# Editing a nanobody against a DUF86 domain-containing protein

The target is a DUF86 domain-containing protein from Bacteroidota: MKDRIDVSHERLTHIQKAIVEIETFAHTSNLNDFLNDSFLSSAILYQFSVIGEAIIHVETSLLEKYKYPWFKVRALRNLISHEYFNIKLDAVWDIIENDLPELKEVIETILDNEFKI

The starting nanobody, numbered sequentially along its chain: QLQLVESGGGLVQPGGSLRLSCEASGFTFSSTNSAWYRQAPGKQRELVAFISDDGDPLYADSVKGRFTISRDNAKNTVYLQMNSLRPEDTAIYYCAKVESRRGQPLKAYWGKGTPVTVSS

A model of the two together, with the target as the first chain:
Amino acid sequence: MKDRIDVSHERLTHIQKAIVEIETFAHTSNLNDFLNDSFLSSAILYQFSVIGEAIIHVETSLLEKYKYPWFKVRALRNLISHEYFNIKLDAVWDIIENDLPELKEVIETILDNEFKI
Amino acid sequence: QLQLVESGGGLVQPGGSLRLSCEASGFTFSSTNSAWYRQAPGKQRELVAFISDDGDPLYADSVKGRFTISRDNAKNTVYLQMNSLRPEDTAIYYCAKVESRRGQPLKAYWGKGTPVTVSS
């Protein structure tokens, strides 16, 4: 059975990769593409669901070392899972542009400080 | 300085196959995500296929089971194998690659496109 800290490391790595995939789609497209290409929007929303699910399995004591509104990250699971047919895609695009860079930075900081040798 | 070059497009009959290649020159990155987009005349550009740096692929529903994205990291090349081609697959196909390194801005690169025509 994996150690709890090893699980946290694994899940933080999944979050980091999901963020990079969202950024890949965002940098190869624009808001108009996102609103009008259902495959593109579904690919991005799936990655947000990966982030929201993965963060739940990261040790709370580890996250508490870092000042960040973690409740917003956990809420990504509920937003995507429970509101599939009512998702406001322009609001998701706003998250990509305005919130995702800070989340990426804090995730990378945790990975660098807690898990690099 | 970094360049993406697509090749392998052309004219093909319905039901035929083509293999598109996207070769990166000047690439020095440890990891990249890659995608194929297409745009038909007068239509909006659409995402066709994606492959992560770990090799995990995603496909648009319109091409699932017919198209396969793959990569050869030793050659800095991403492929799109297109089987059972249909007239609605007619488009200019574009390769995109995204470099991500910790502590550096994300960089996206586009090829110039390779035309594919599926016609009797």

All structures and changes in binding described here are computed, not measured in the lab.

## Mutant 1

Are V98N and L106N together deleterious to binding of the target?

Prediction: Yes, deleterious. In the starting design, which is the first baseline, CDR3 residue Val98 rests on target Thr24, and Leu106 lies against target Glu23 and His27. The mutant cannot be placed reliably on the target. Polar amides may suit this patch less well than hydrocarbon does, though the edits are not separated.

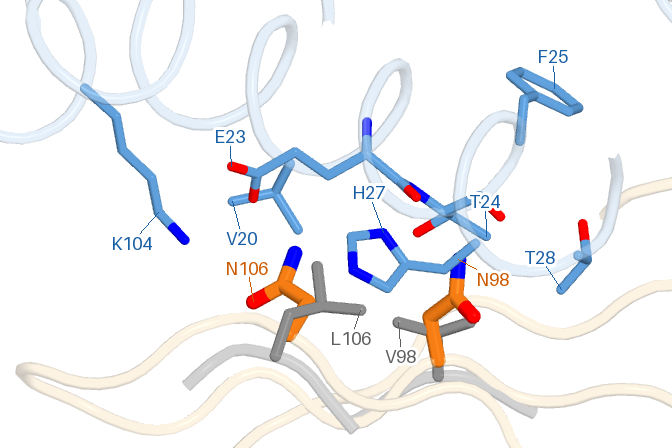
V98N and L106N overlaid on the baseline pose near target Glu23, Thr24 and His27, with old side chains gray, new ones orange and target residues blue. Here and below, any dashes link polar atoms that lie close in one sampled model; the discussion ignores those that don't recur across predictions.

## Mutant 2

Do Y59N and A108N make this binder stickier to the target?

Prediction: No, less sticky. CDR2 residue Tyr59 only grazes target Phe39, while Ala108 in CDR3 sits against target His27. No dependable pose emerges for the mutant, so the cost could come from losing the aromatic ring, crowding the alanine's site, or both.

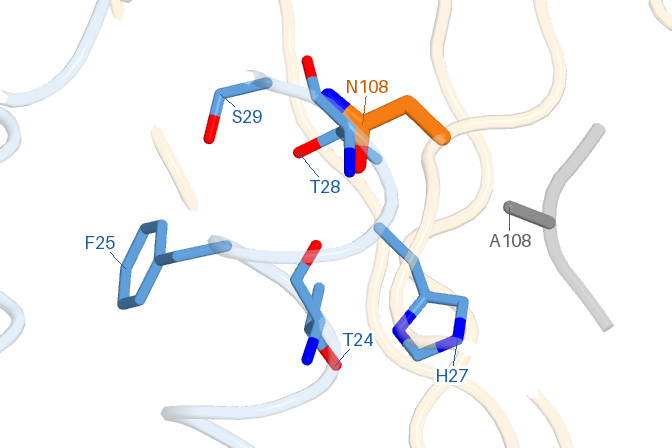
A108N overlaid on the baseline pose near target His27 and Thr28.

## Mutant 3

Is binding lost with R102Y?

Prediction: Yes, binding declines. Arg102 in CDR3 forms a salt bridge with target Asp112 and leans on Glu108 and Leu111, although it also lies near the target's positive Lys116. Tyrosine's contacts are uncertain, but a neutral ring cannot keep the salt bridge, which probably outweighs any relief from repulsion.

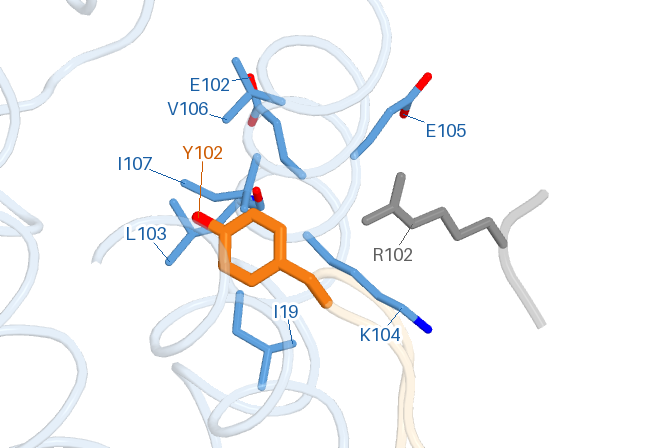
R102Y overlaid on the baseline pose near target Lys104 and Glu105.

## Mutant 4

Were the binder to carry N33I and F50R, how would it fare against the target?

Prediction: Likely worse than the baseline. Asn33 in CDR1 hydrogen-bonds to target Thr24, and Phe50 in CDR2 covers target Glu21, Thr24 and Phe25. The mutant's placement is unresolved. Isoleucine's side chain cannot hydrogen-bond and arginine lacks the aromatic ring, so either edit could be responsible.

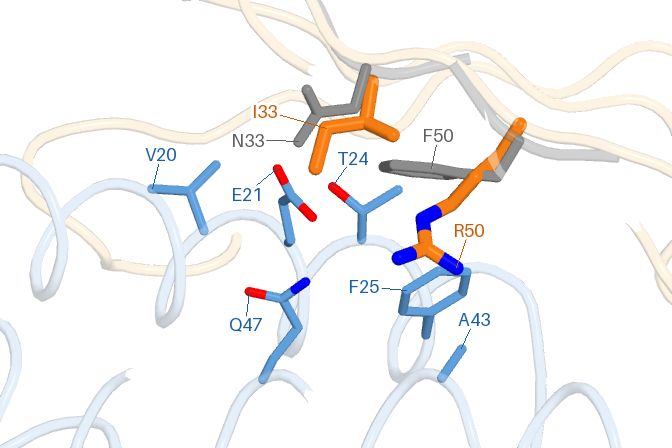
N33I and F50R overlaid on the baseline pose near target Glu21, Thr24 and Phe25.

## Mutant 5

How does V98Q rate: helps, hurts, or neutral?

Prediction: It hurts. Binder Val98 offers target Thr24 a compact nonpolar surface, whereas glutamine is longer and polar. No trustworthy pose shows its contacts, but this single edit establishes that position 98 is sensitive by itself.

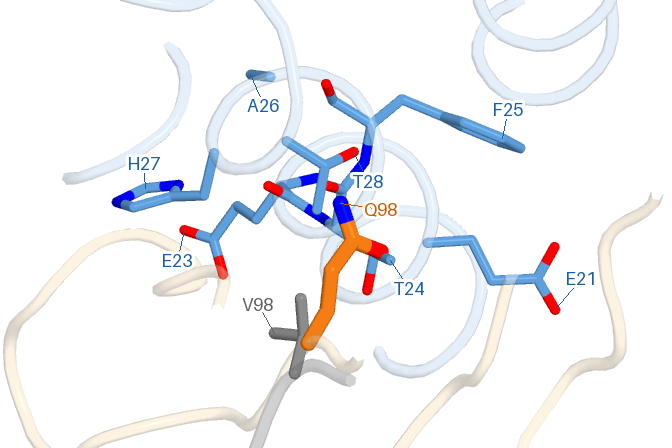
V98Q overlaid on the baseline pose near target Thr24 and His27.

## Mutant 6

Could V98I cost the binder some of its grip on the target?

Prediction: Yes, the grip loosens. Isoleucine keeps the branched, nonpolar character that binder Val98 presents to target Thr24, yet the complex becomes uncertain. Taken with the glutamine result, this suggests a site with little room beyond valine.

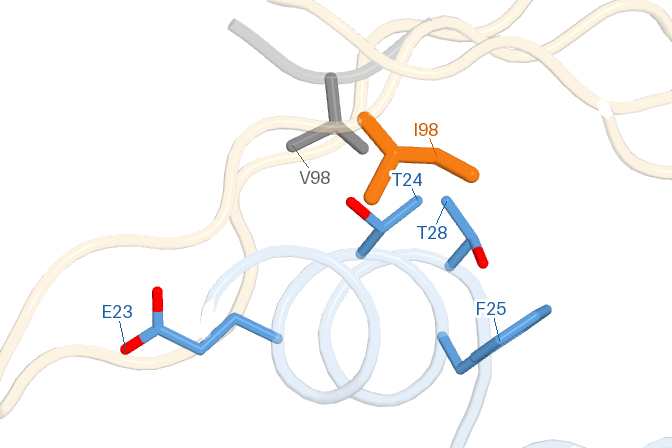
V98I overlaid on the baseline pose near target Thr24 and Thr28.

## Mutant 7

Are D56T and L106P together deleterious to binding?

Prediction: No, they are highly advantageous, and both enter the baseline. CDR2 position 56 has no lasting target contact before or after, and Pro106 meets target Glu23 and His27 as leucine does. The gains appear elsewhere in CDR3: Val98 now reaches target His27, Ser100 hydrogen-bonds to target Glu23 and Lys104, and Arg102 is no longer close to target Lys116.

Proline restricts the backbone and may hold the loop in a better-fitting shape. Removing the negative charge at position 56 could also contribute, so the credit belongs to the pair.

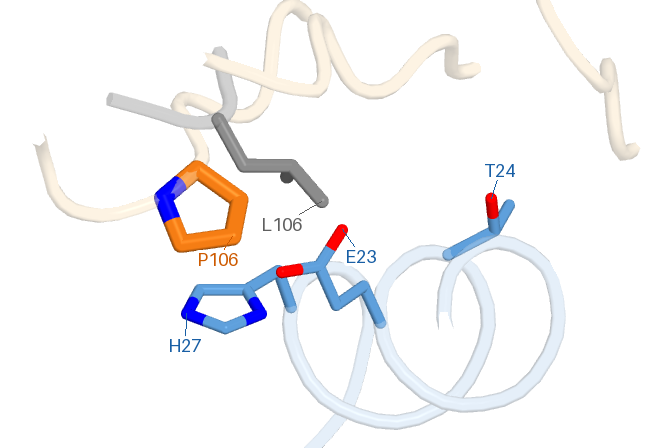
L106P beside target Glu23, Thr24 and His27.

## Mutant 8

Do S52R and S100K make the new baseline stickier?

Prediction: No, far less sticky. Ser52 in CDR2 just brushes target Glu21, while binder Ser100 nestles against target Val20 and bonds to Glu23 and Lys104. The mutant has no reliable pose. Both replacements are long and positive, and lysine might be repelled by target Lys104, but neither edit is isolated.

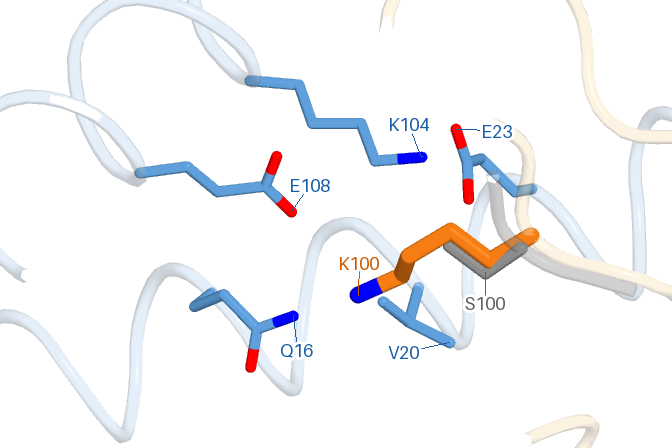
S100K overlaid on the baseline pose near target Val20, Glu23 and Lys104.

## Mutant 9

Is binding lost with V98I and K107E?

Prediction: Yes, binding declines sharply. Binder Val98 now touches target Thr24 and His27, whereas Lys107 in CDR3 has no consistent partner on the target. The new contacts are uncertain. Isoleucine is already unfavorable in mutant 6, and the charge reversal may add its own cost.

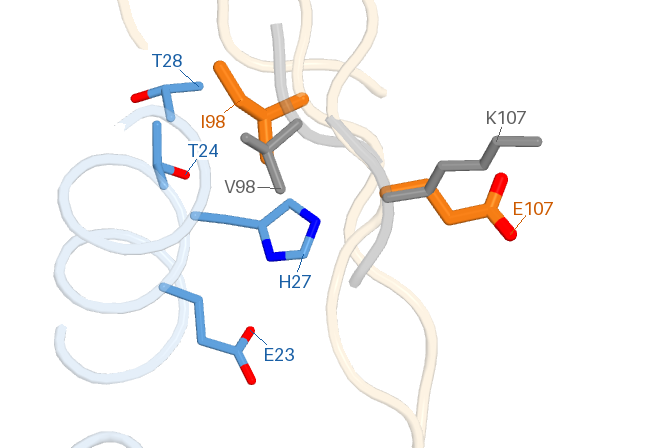
V98I and K107E with target Glu23, Thr24, His27 and Thr28.

## Mutant 10

Were the binder to carry N33R and P106K, how would it fare?

Prediction: Likely much worse than the baseline. Long, positive side chains replace binder Asn33, which hydrogen-bonds to target Thr24, and Pro106, which lies on target Glu23 and His27. Without a credible pose, crowding at position 33 and a floppier CDR3 both remain possible causes.

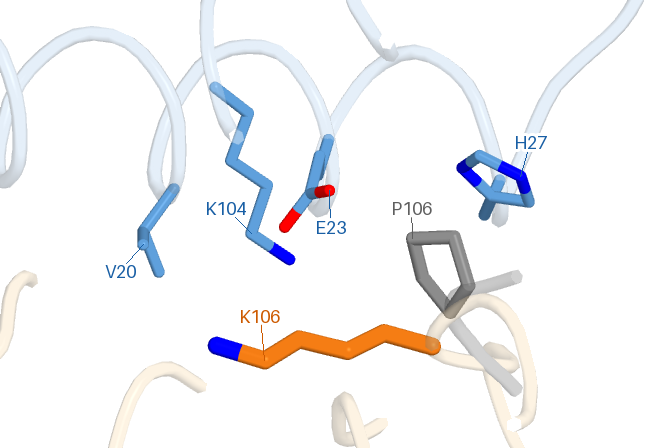
P106K overlaid on the baseline pose near target Glu23 and His27.

## Mutant 11

Does R102S help, hurt, or make no difference?

Prediction: It hurts greatly. In this baseline, binder Arg102 forms salt bridges with target Glu105, Glu108 and Asp112 and a hydrogen bond with Thr109. The mutant cannot be positioned with confidence, but a short, neutral serine is presumably a poor match for that acidic cluster.

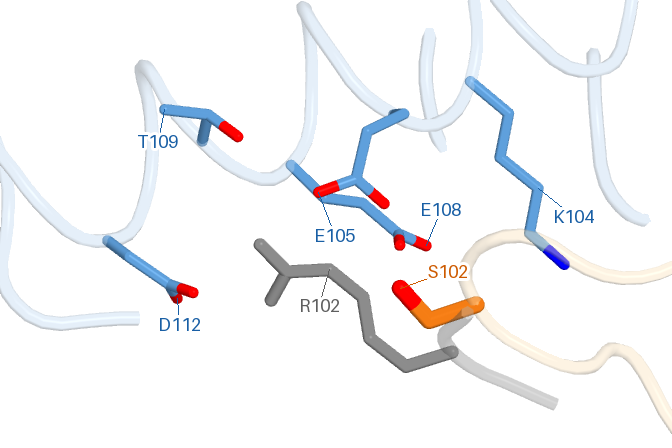
R102S overlaid on the baseline pose near target Glu105, Glu108, Thr109 and Asp112.

## Mutant 12

Could A96S cost the binder some of its grip?

Prediction: Yes, the grip loosens a great deal. Ala96, at the base of CDR3, sets its methyl group against target Thr28, while serine hardly reaches that residue. The added hydroxyl may be costly to bury in a snug site without a hydrogen-bond partner.

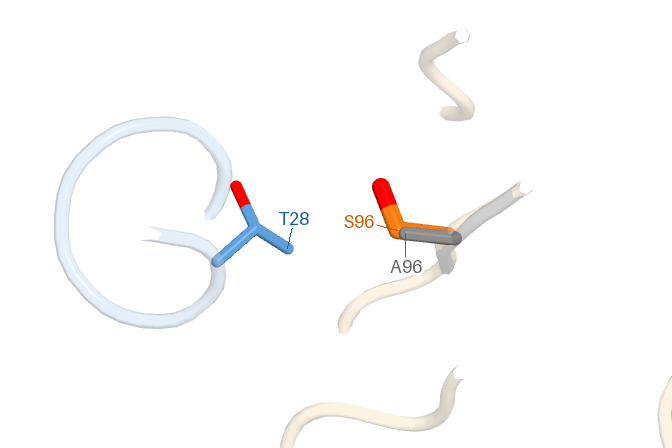
A96S beside target Thr28.

## Mutant 13

Is S52T deleterious to binding?

Prediction: Yes, strongly deleterious. Binder Ser52 only skims target Glu21, and threonine makes fuller contact with it, so lost contact does not explain the result. Branching next to the backbone might disturb CDR2.

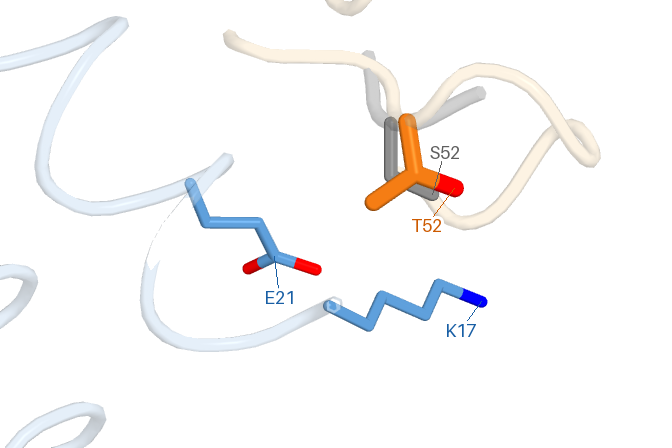
S52T beside target Lys17 and Glu21.

## Mutant 14

Do S52T and D54I together make the binder stickier?

Prediction: No, much less sticky. Asp54 in CDR2 forms a salt bridge with target Lys17, which isoleucine cannot supply, and the mutant has no well-defined pose. Because S52T is very damaging alone, this pair does not reveal what the salt bridge is worth.

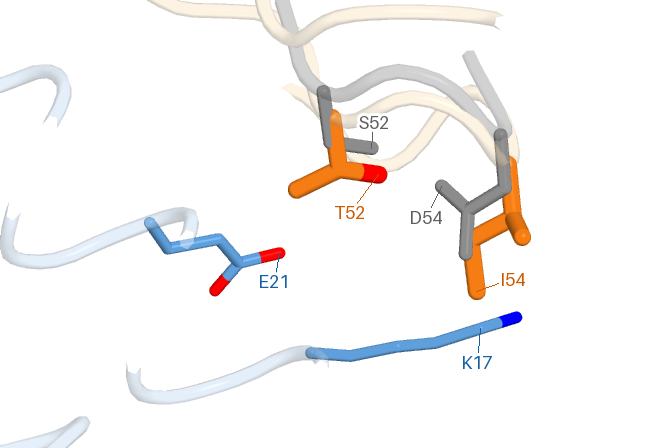
S52T and D54I with target Lys17 and Glu21.

## Mutant 15

Is binding lost with S52N?

Prediction: No, binding improves, and S52N joins the baseline. Like serine, binder Asn52 makes only glancing contact with target Glu21, so the contacts leave the gain unexplained. A small polar side chain without threonine's branching near the backbone may suit the shape of CDR2.

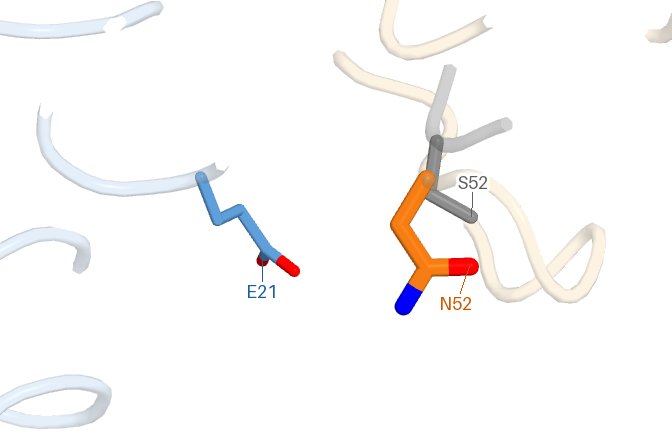
S52N beside target Glu21.

## Mutant 16

Were the binder to carry T56D and R102S, how would it fare?

Prediction: Likely far worse than the baseline. Binder position 56 still has no stable target contact. Ser102 hydrogen-bonds to target Glu108 but gives up arginine's salt bridges to Glu105, Glu108 and Asp112 and its bond to Thr109. A new hydrogen bond from binder Asn52 to target Glu21 does not compensate. Mutant 11 suggests that R102S is enough to cause the drop, leaving the effect of T56D unknown.

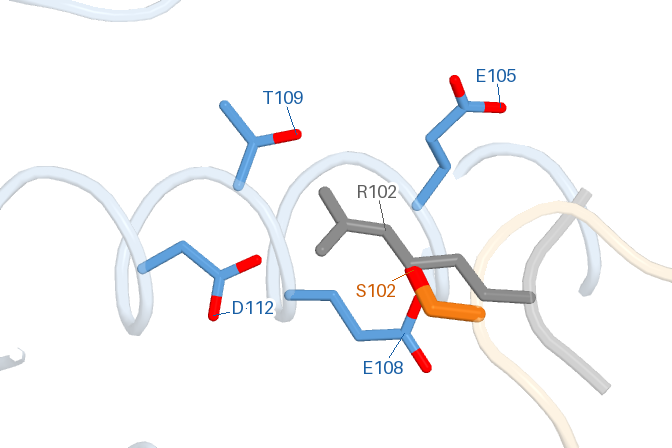
R102S with target Glu105, Glu108, Thr109 and Asp112.

## Mutant 17

How does P57T rate: helps, hurts, or neutral?

Prediction: It hurts badly. Neither residue at this CDR2 position steadily touches the target, and binder Asn52 even gains packing against target Glu21. The contacts do not account for the loss, though proline may help shape the backbone here.

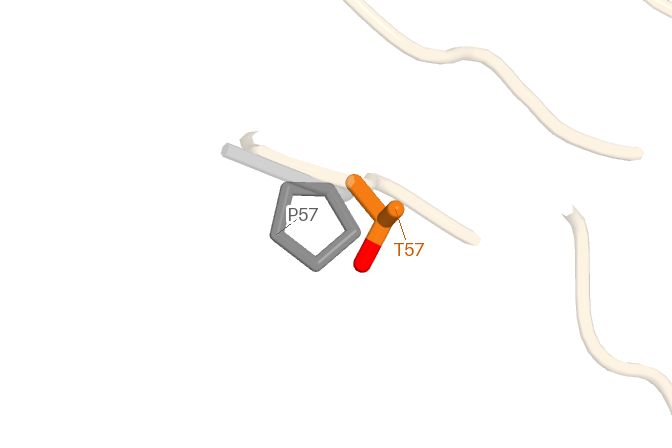
P57T, with no target residue near enough to draw.

## Mutant 18

Could K107L cost the binder some of its grip?

Prediction: Yes, the grip is far weaker. Binder Lys107 has no persistent target contact, and the mutant's pose is uncertain, so contacts offer no explanation. An indirect role in supporting CDR3 would fit both this result and mutant 9.

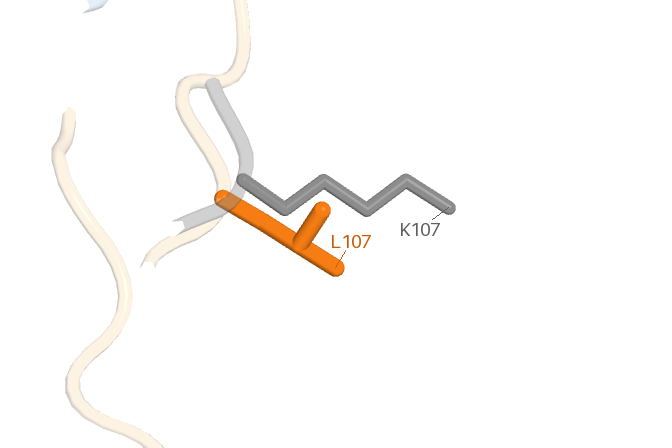
K107L overlaid on the baseline pose, with no target residue near enough to draw.

## Mutant 19

Is A96H deleterious to binding?

Prediction: Yes, severely deleterious. A bulky ring replaces the methyl group that binder Ala96 rests on target Thr28, and no convincing pose remains. Together with A96S, this suggests a site suited to a very small, nonpolar side chain.

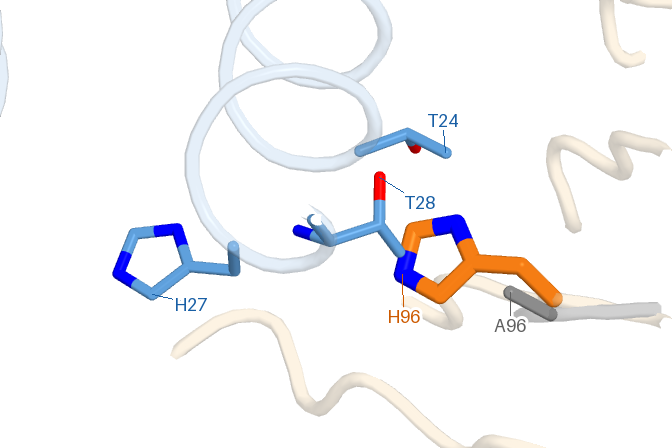
A96H overlaid on the baseline pose near target Thr24, His27 and Thr28.

## The final design

The best design is mutant 15, carrying S52N, D56T and L106P: QLQLVESGGGLVQPGGSLRLSCEASGFTFSSTNSAWYRQAPGKQRELVAFINDDGTPLYADSVKGRFTISRDNAKNTVYLQMNSLRPEDTAIYYCAKVESRRGQPPKAYWGKGTPVTVSS

It is predicted to bind far better than the starting nanobody, with moderate confidence in the modelled interface.

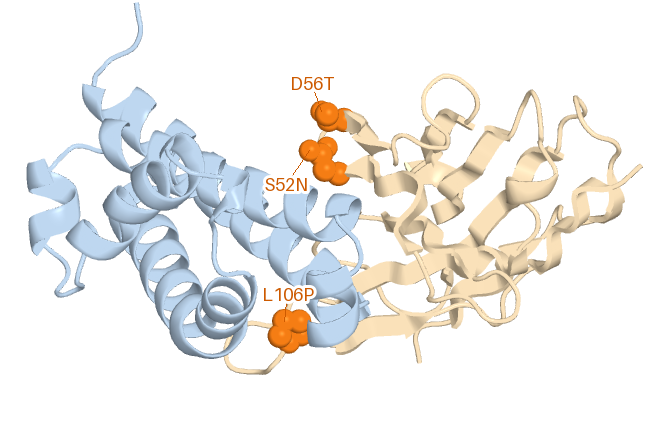
The final complex, with the target pale blue, the binder pale orange and the side chains from S52N, D56T and L106P as orange spheres.

## What this target wants from a binder

The predictions favor a close fit along target Glu21 to Thr28. On the binder, that means tiny Ala96 and Ala108, compact Val98, aromatic Phe50 and modestly sized Asn33. They also favor positive Arg102 against target Glu105, Glu108 and Asp112, a small hydrogen-bonding Ser100 by target Glu23 and Lys104, and negative Asp54 opposite target Lys17. The evidence is firmest at positions 96, 98 and 102, where single edits isolate the effect.

Other modelled contacts are untested: binder Tyr37 and Trp110 meet target Thr28, binder Arg45 pairs with target Asp33, and binder Leu47, Leu58 and Ala60 gather around target Phe39.

Loop shape appears to matter too. The predictions favor Pro106 together with Thr56, asparagine at 52, and keeping Pro57 and Lys107 despite their lack of steady contacts. They disfavor added bulk or polarity at 96 and 98, threonine at 52, and loss of the positive charge at 102.